# Reading the interface between a minibinder and RsbW

The starting design is a 93-residue minibinder that lays its third helix across a largely helical face of the bacterial serine/threonine-protein kinase RsbW.

Target: MQSIDLSIASRLELVYLLGLAVRGVCQGLPLSRDEADALELATCEAANNSIKHAYKGRPDGMVRVTLVVDGTGLVICVQDQGEPLKDRTKLTNDLAVAQSLEDLPEGGMGLYLIRTAADSVGYKAGNPNNVLVIRKAFGKASE

Starting binder: MEEELEEFFEEFEKKGAKKLKIPREEMEEYAKAFDKLAEKKKNYLSVVFRLYRRLMKLAKRLGAEEVIIYLSPDAPILVIFKIGDKEVELEGV

Modelled complex:
């Protein structure tokens, strides 16, 4: 089991660096280009959510991204120490599979992008860390 | 199209706020153009163009009728998918 840990200050202009790191790791993994791009976007969206909602735009927080790799898949953990996600109905603790887009509520695109990039998504509000977990298995056919 | 998009983003840097409207029938062509531009750039724009490529593919999959990209020097980047009477937005892309 191999891992890398990255962090940025809670500033939106730094989020793309997390995307580059995820993409760099994905290029060495058995993932299609589309899967890697989706995970890059999902990570950026998760970090944006932490900055905008958990930290309320304050720049003095930290967003931490941990990538964990083994022979079966990739796990991406996005952590913050801000205010936890208030409305968790869009992110049940047991989100398993992305659903059809016809049911997407207004303003829910960010969570939808995260859900569709992964085989499963979890969220744990913490004391002190909020953790969003994105899991992707290797070897699945992708479209 | 690649040169036109390159000029669009260069003009944004010079002139400030810009809006790019992409109708459904052009989304695939724009996705290909963003992909090629991402390969040419060696800076943060490569990430931006890759994300826009992905957003074009998602908008097409979602059945969006139009994608609107708002660029402003004083505000986060805003992307809007128009689906019927709904607008679904993504800020800070």
């Amino acid at each position: 089991m191999q891992s890398i840990d990255l962090s940025i200050a809670s500033r939106l202009e730094l989020v793309y660096l997390l995307g580059l790191a995820v993409r760099g790791v994905c290029q060495g993994l058995p993932l299609s280009r589309d899967e890697a791009d989706a995970l890059e976007l999902a990570t950026c969206e998760a970090a944006n959510n932490s900055i905008k909602h958990a930290y309320k735009g304050r720049p003095d927080g930290m967003v931490r991204v941990t990538l964990v790799v083994d022979g079966t898949g990739l796990v991406i953990c996005v952590q913050d120490q801000g205010e936890p996600l208030k409305d968790r109905t869009k992110l049940t603790n047991d989100l398993a599979v992305a659903q059809s887009l016809e049911d997407l509520p207004e303003g829910g695109m960010g969570l939808y992008l995260i859900r569709t990039a992964a085989d499963s998504v979890g969220y744990k509000a913490g004391n002190p860390n909020n953790v969003l977990v994105i899991r992707k298995a290797f070897g699945k056919a992708s479209e | 199209m690649e040169e036109e998009l390159e000029e669009f983003f260069e003009e944004f840097e010079k002139k400030g706020a810009k809006k790019l409207k992409i109708p459904r029938e052009e989304m695939e062509e724009y996705a290909k153009a963003f992909d090629k531009l991402a390969e040419k750039k060696k800076n943060y724009l490569s990430v931006v163009f890759r994300l826009y490529r992905r957003l074009m593919k998602l908008a097409k999959r979602l059945g969006a009728e139009e994608v609107i990209i708002y660029l402003s020097p004083d505000a986060p980047i805003l992307v809007i998918f128009k689906i019927g009477d709904k607008e679904v937005e993504l800020e800070g892309v």

One end of that helix meets the target's Tyr16 and Leu20, its middle pairs basic side chains with the target's Asp34, Asp37 and Glu40, and its far end reaches the target's Leu101 and Leu113. Binder strands 3 and 4 cover the target's Met109. Every structure and binding outcome here is a computer prediction, with nothing measured.

## Helix 3 and the neighbouring strands

Step 1 makes V47I, K86M and E89R in the binder. Val47 rests on the target's Leu20 and Glu40, Lys86 hydrogen-bonds to the target's Leu104 backbone, and Glu89 grazes the target's Met109. The variant scores far below the start and has no reliable pose. Methionine cannot donate that hydrogen bond, but any of the three could be responsible.

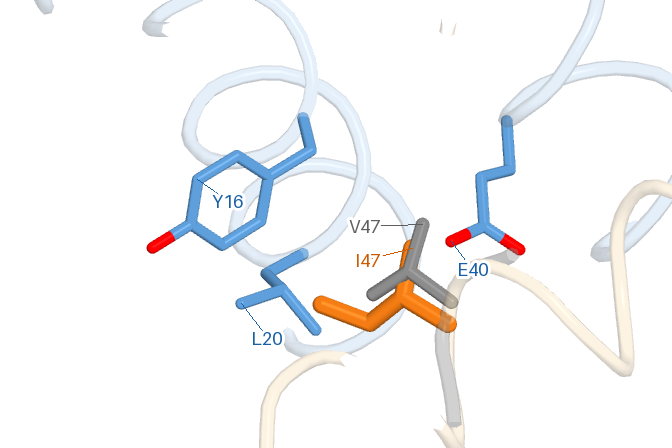
V47I overlaid on the earlier pose near target Tyr16, Leu20 and Glu40, with the old side chain gray, the new one orange and target residues blue. In every panel, a dashed line is a polar contact in that particular model; the description keeps to bonds found in a majority of the models.

Step 2 is N43G, at a loop asparagine with no consistent target contact. It scores below the start, and its placement is uncertain. The contacts offer no explanation.

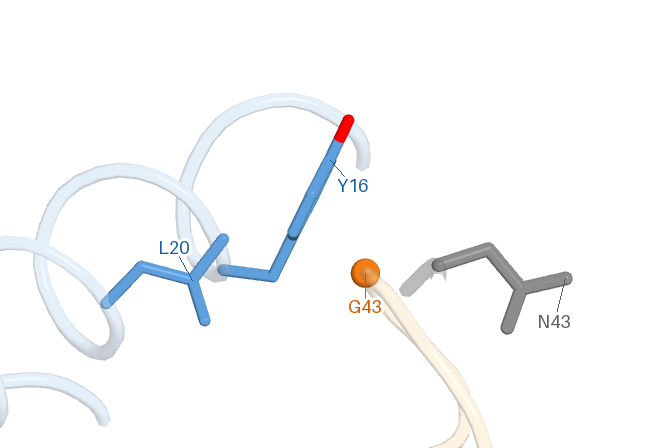
N43G beside target Tyr16 and Leu20.

Step 3 combines V47E, L51I and K86D. Besides Val47 and Lys86, this replaces Leu51, which lies against the target's Leu41. The result falls far below the start, with no dependable pose. A glutamate beside the target's Glu40 could be repelled, though its effect is not isolated.

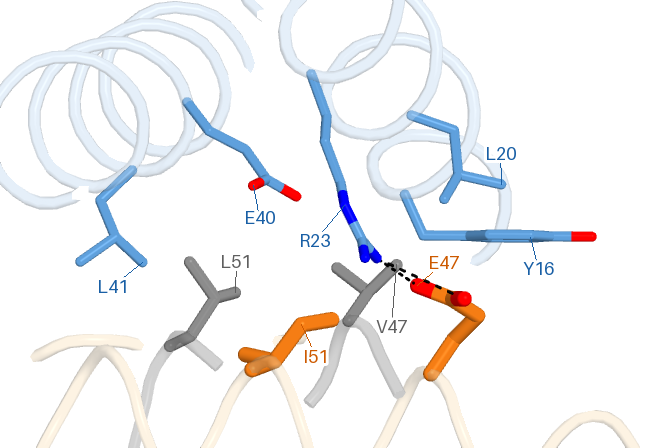
V47E and L51I with target Tyr16, Leu20, Arg23, Glu40 and Leu41.

Step 4 tries V47Y, L62V and E89M, revisiting Val47 and Glu89 and shortening Leu62, which contacts the target's Leu101. It scores below the start and cannot be placed confidently. Tyrosine may crowd the Val47 site, or valine may fall short of the target's Leu101.

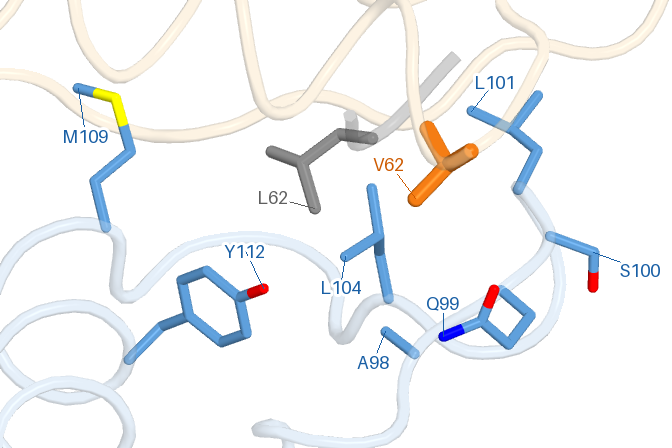
L62V among target Ala98, Gln99, Ser100, Leu101, Leu104, Met109 and Tyr112.

Step 5 brings L55E, P76A and E87V. The old residues only brush the target's Leu113, Leu12 and Glu106, respectively. This comes in far below the start, again without a trustworthy pose. Such light contacts explain little, though a charge at position 55 may sit badly beside a hydrophobic surface.

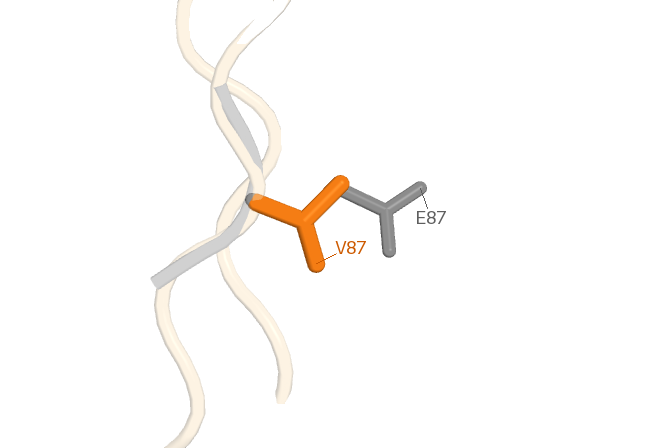
E87V overlaid on the earlier pose, with no target residue close enough to draw.

Step 6 makes K86E alone, at the lysine bonded to the target's Leu104 backbone. It scores far below the start, and no convincing pose emerges. Here one substitution is enough. The likely reason is that glutamate cannot donate to a backbone carbonyl and brings negative charge near the target's Glu106.

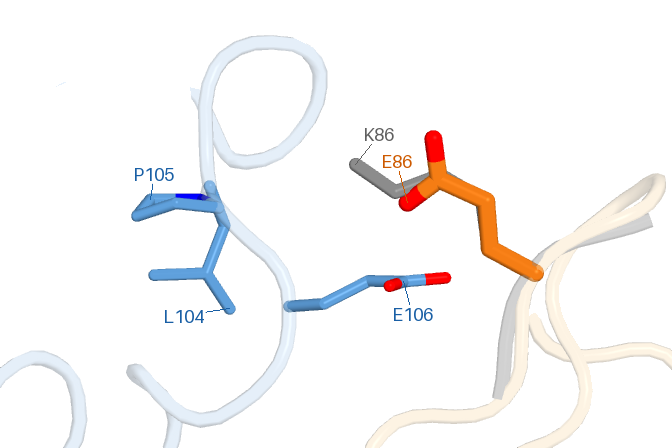
K86E overlaid on the earlier pose near target Leu104, Pro105 and Glu106.

## The charged face of the helices

Step 7 is R54I. The long Arg54 side chain lies along the target's Ala38 and Leu41. The variant lands below the start, with its pose unresolved. A short, branched side chain may lack the reach needed here, and it loses the positive charge near an acidic patch.

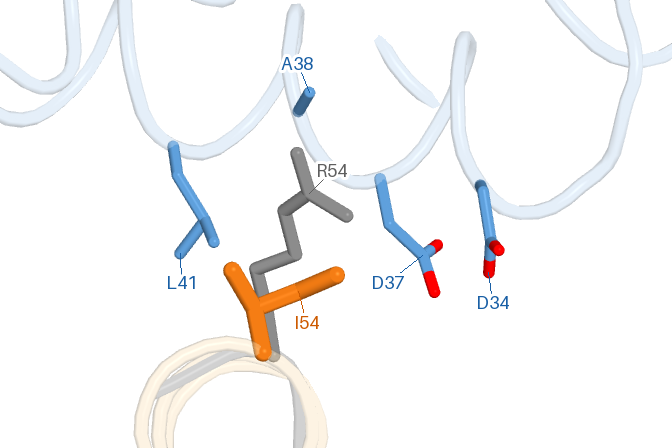
R54I with target Asp34, Asp37, Ala38 and Leu41.

Step 8 joins E39V, Y44F and R50A. Glu39 forms a salt bridge with the target's Arg33, and Tyr44 leans on the target's Tyr16. Arg50 pairs with the target's Glu40 and lies against its Asp37 and like-charged Arg23. Together they score far below the start and give no firm pose. Removing two salt bridges at once is a plausible cause.

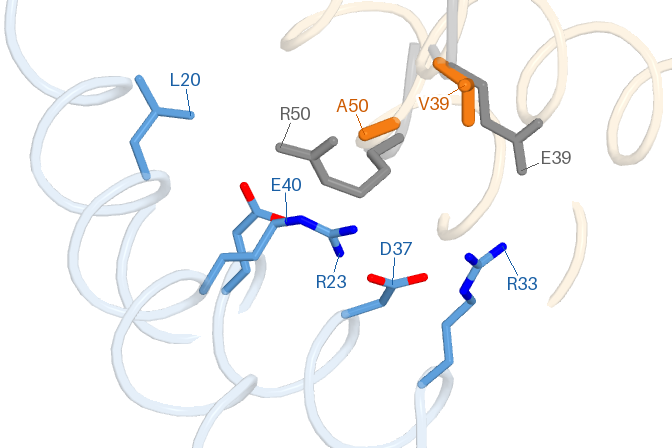
R50A and E39V overlaid on the earlier pose near target Leu20, Arg23, Arg33, Asp37 and Glu40.

## Strand 3 and the target's Leu101

Step 9 makes F81Y and I83S. Phe81 sits on the target's Met109, while Ile83 has no regular partner. The pair scores above the start and becomes the running best. Tyr81 now contacts the target's Leu101 and Leu104, Ser83 just reaches that same Leu101, and Glu39 loses its salt bridge. The sheet may fit this hydrophobic stretch better, but neither substitution can be credited alone.

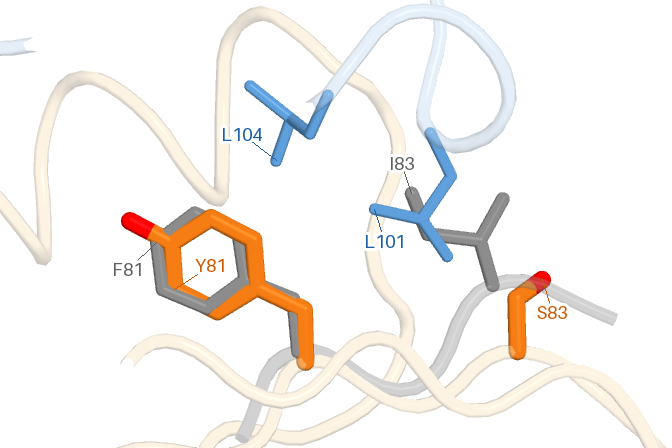
F81Y and I83S with target Leu101 and Leu104, the old binder overlaid on the new pose.

## Along helix 3 and at the C-terminus

Step 10 introduces Y44V, L58H and V93I. In the running best, Tyr44 contacts the target's Tyr16, Leu58 contacts its Tyr112, and Val93 skims its Glu45 and Asn48. This scores below the running best.

Val44 keeps its partner, His58 adds a hydrogen bond to the target's Tyr112, and Ile93 makes only glancing contacts. Arg54 gains a hydrogen bond to the target's Thr116, but Val47 loses the target's Tyr16. Thinner hydrophobic packing may outweigh the new bonds.

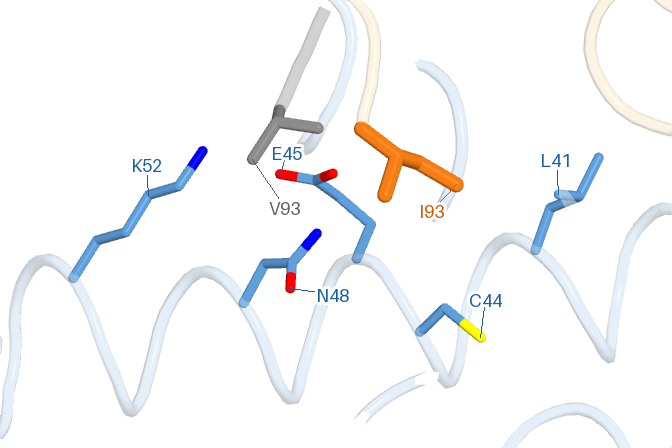
V93I near target Leu41, Cys44, Glu45, Asn48 and Lys52.

Step 11 pairs Y44F with R54A, changing the residue on the target's Tyr16 and the one across its Ala38 and Leu41. The outcome is below the running best. Phe44 retains its contact and Glu39 regains its salt bridge, while Ala54 hardly reaches the target's Asp37 and Leu41. Lost packing at position 54 is the likelier cause, though it is not isolated.

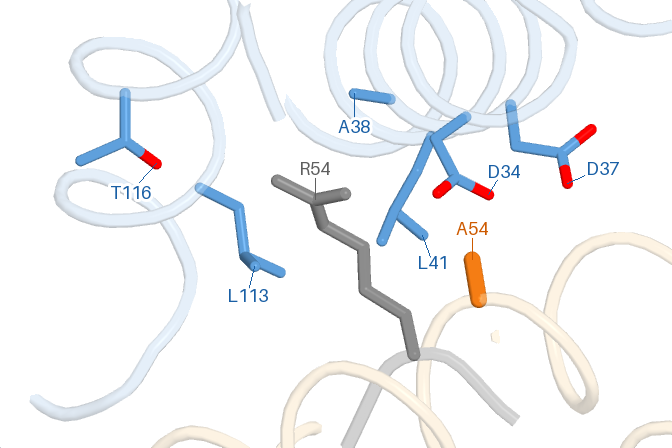
R54A with target Asp34, Asp37, Ala38, Leu41, Leu113 and Thr116.

Step 12 makes N43Q, R50A and K57R. Asn43 grazes the target's Tyr16, Arg50 bridges to its Glu40, and Lys57 bridges to its Asp34. The variant scores far below the running best and has no credible pose. The other two substitutions are conservative, so suspicion falls on R50A, which also appears in step 8 but is never tested alone.

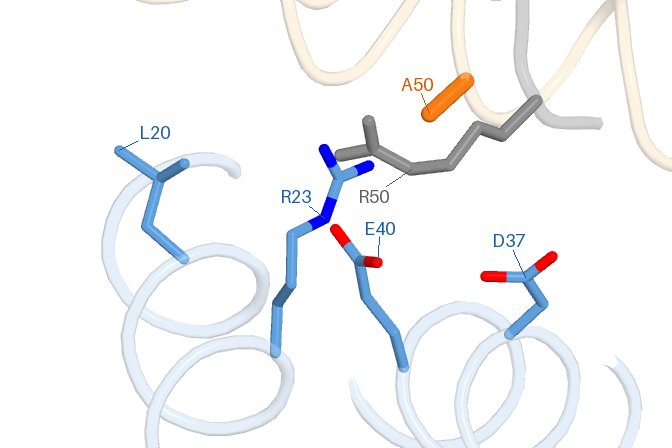
R50A with target Leu20, Arg23, Asp37 and Glu40.

Step 13 combines N43G, R53K and V93I. Asn43 and Val93 touch the target only lightly, while Arg53 pairs with the target's Asp34 and Asp37, close to its Arg33. This scores above the running best, and all three carry forward.

Lys53 keeps both salt bridges, Gly43 brushes the target's Tyr16 and Leu20, and Ile93 settles on the target's Cys44. Elsewhere, Glu39 recovers its salt bridge and Arg54 bonds to the target's Thr116 backbone, although Asp35 approaches the like-charged target Asp37. The added contacts may explain the gain. N43G and V93I both appeared in lower-scoring designs, so either R53K matters most or their effects depend on context.

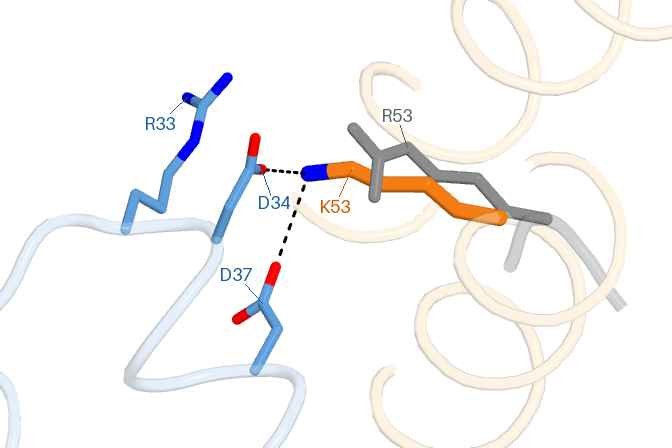
R53K beside target Arg33, Asp34 and Asp37.

Step 14 tries E39A, K86V and I93Y. Glu39 pairs with the target's Arg33, Lys86 now lies on its Leu101, and Ile93 on its Cys44. The design drops far below the running best, with no clear pose. A lost salt bridge, a shortened lysine and a bulky ring could each contribute.

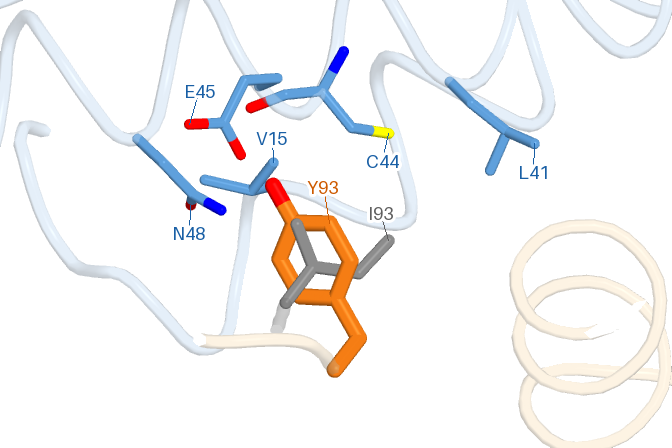
I93Y overlaid on the earlier pose near target Val15, Leu41, Cys44, Glu45 and Asn48.

Step 15 is E39N with R54I. Glu39 holds its salt bridge, and Arg54 now both packs on the target's Ala38 and Leu41 and bonds to the side chain and backbone of its Thr116. The pair scores below the running best.

Asn39 scarcely touches the target's Arg33. Ile54 contacts the target's Asp37 and Leu41 but cannot make the hydrogen bonds. Arg61 gains a bond to the target's Ala98 backbone, yet Lys53, Leu58 and Leu62 each lose a contact, suggesting a less snugly seated helix.

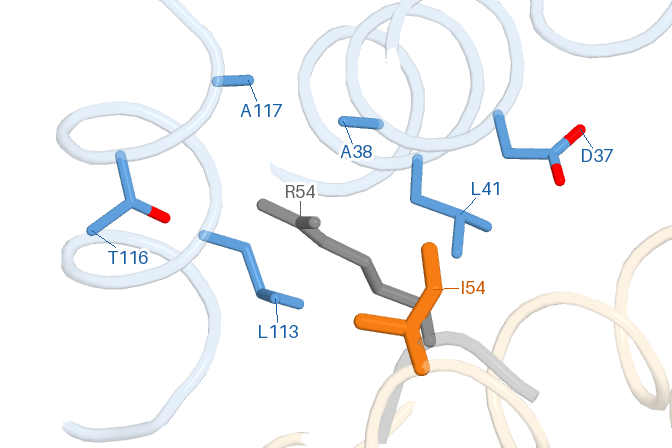
R54I with target Asp37, Ala38, Leu41, Leu113, Thr116 and Ala117.

Step 16 makes V47P and K82G. Val47 nestles against the target's Tyr16, Leu20 and Glu40, and Lys82 grazes its Leu101. It scores far below the running best, without a well-defined pose. Proline in a helix and glycine in a strand could both unsettle the binder's fold.

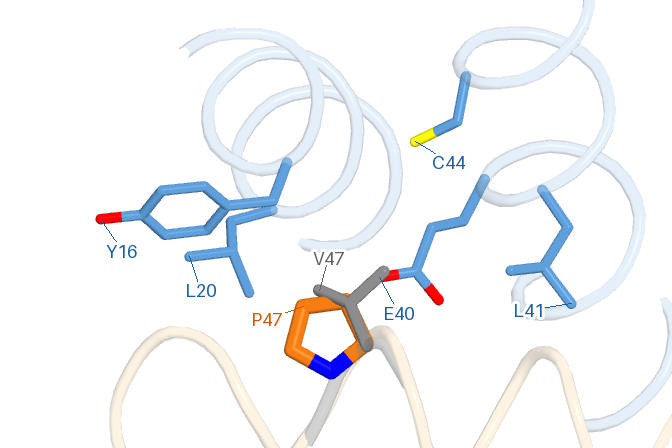
V47P overlaid on the earlier pose near target Tyr16, Leu20, Glu40, Leu41 and Cys44.

Step 17 makes R54M alone, at the arginine spanning the target's Ala38, Leu41 and Thr116. This scores below the running best. Met54 lies on the target's Asp37 and Leu41, the hydrogen bonds disappear, and Lys53, Leu58 and Leu62 again shed contacts. Since alanine, isoleucine and methionine variants all score lower, this site seems to want a charged, hydrogen-bonding tip as well as length.

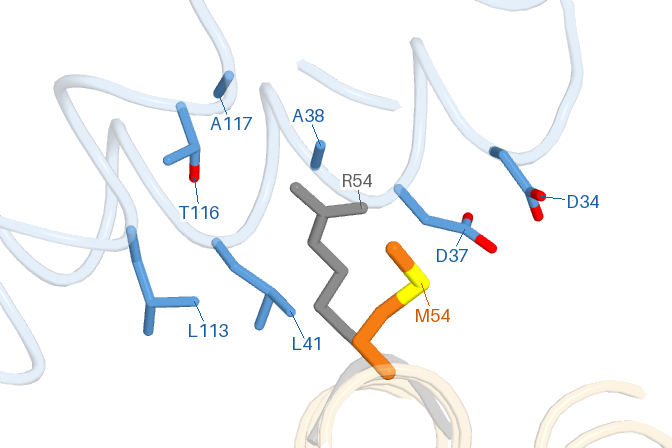
R54M with target Asp34, Asp37, Ala38, Leu41, Leu113, Thr116 and Ala117.

## The sheet over the target's Met109

Step 18 is Y81L, replacing a ring that rests on the target's Leu101 and Met109. It scores above the running best and is kept. Leu81 holds both contacts, Ser83 now packs against the target's Leu101, Val88 gains the target's Met109, and Glu91 makes a backbone hydrogen bond to the target's Lys52. The smaller side chain probably lets the sheet settle closer.

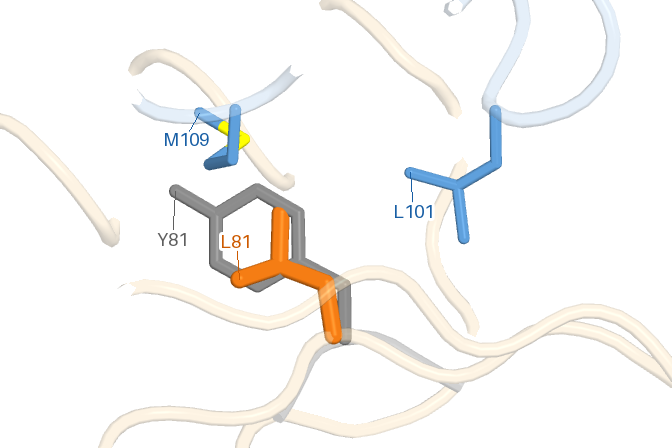
Y81L against target Leu101 and Met109.

## What RsbW wants from a binder

The best design overall comes from step 18 and carries N43G, R53K, F81L, I83S and V93I relative to the start. It scores far above the start, with a confidently predicted interface.

Final binder: MEEELEEFFEEFEKKGAKKLKIPREEMEEYAKAFDKLAEKKKGYLSVVFRLYKRLMKLAKRLGAEEVIIYLSPDAPILVILKSGDKEVELEGI

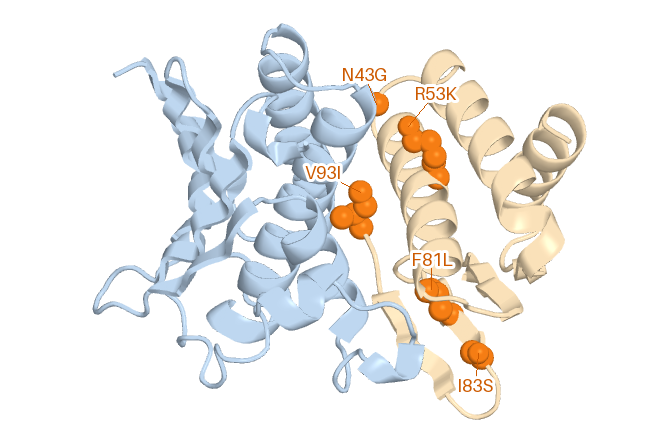
The whole final complex, with the target pale blue, the binder pale orange and side chains that differ from the start as orange spheres.

The predictions favor a basic face on helix 3: Arg50 for the target's Glu40, and Lys53 and Lys57 for its Asp34 and Asp37 patch. Arg54 has the most direct support, combining packing on the target's Leu41 with hydrogen bonds to its Thr116.

They also favor close hydrophobic cover of the target's Leu101, Met109, Tyr112 and Leu113, supplied by binder Leu58, Leu62, Leu81, Val88 and Leu90. At position 81, leucine is preferred to tyrosine. Tyr44 and Val47 cover the target's Tyr16 and Leu20, and Ile93 fits against its Val15 and Cys44, though these three are only ever changed in combinations.

The predictions argue most clearly against glutamate in place of Lys86 and against nonpolar replacements for Arg54. With less certainty, they discourage trimming Arg50 to alanine, replacing Val47, or putting a charge at Leu55, which ends up against the target's Met109.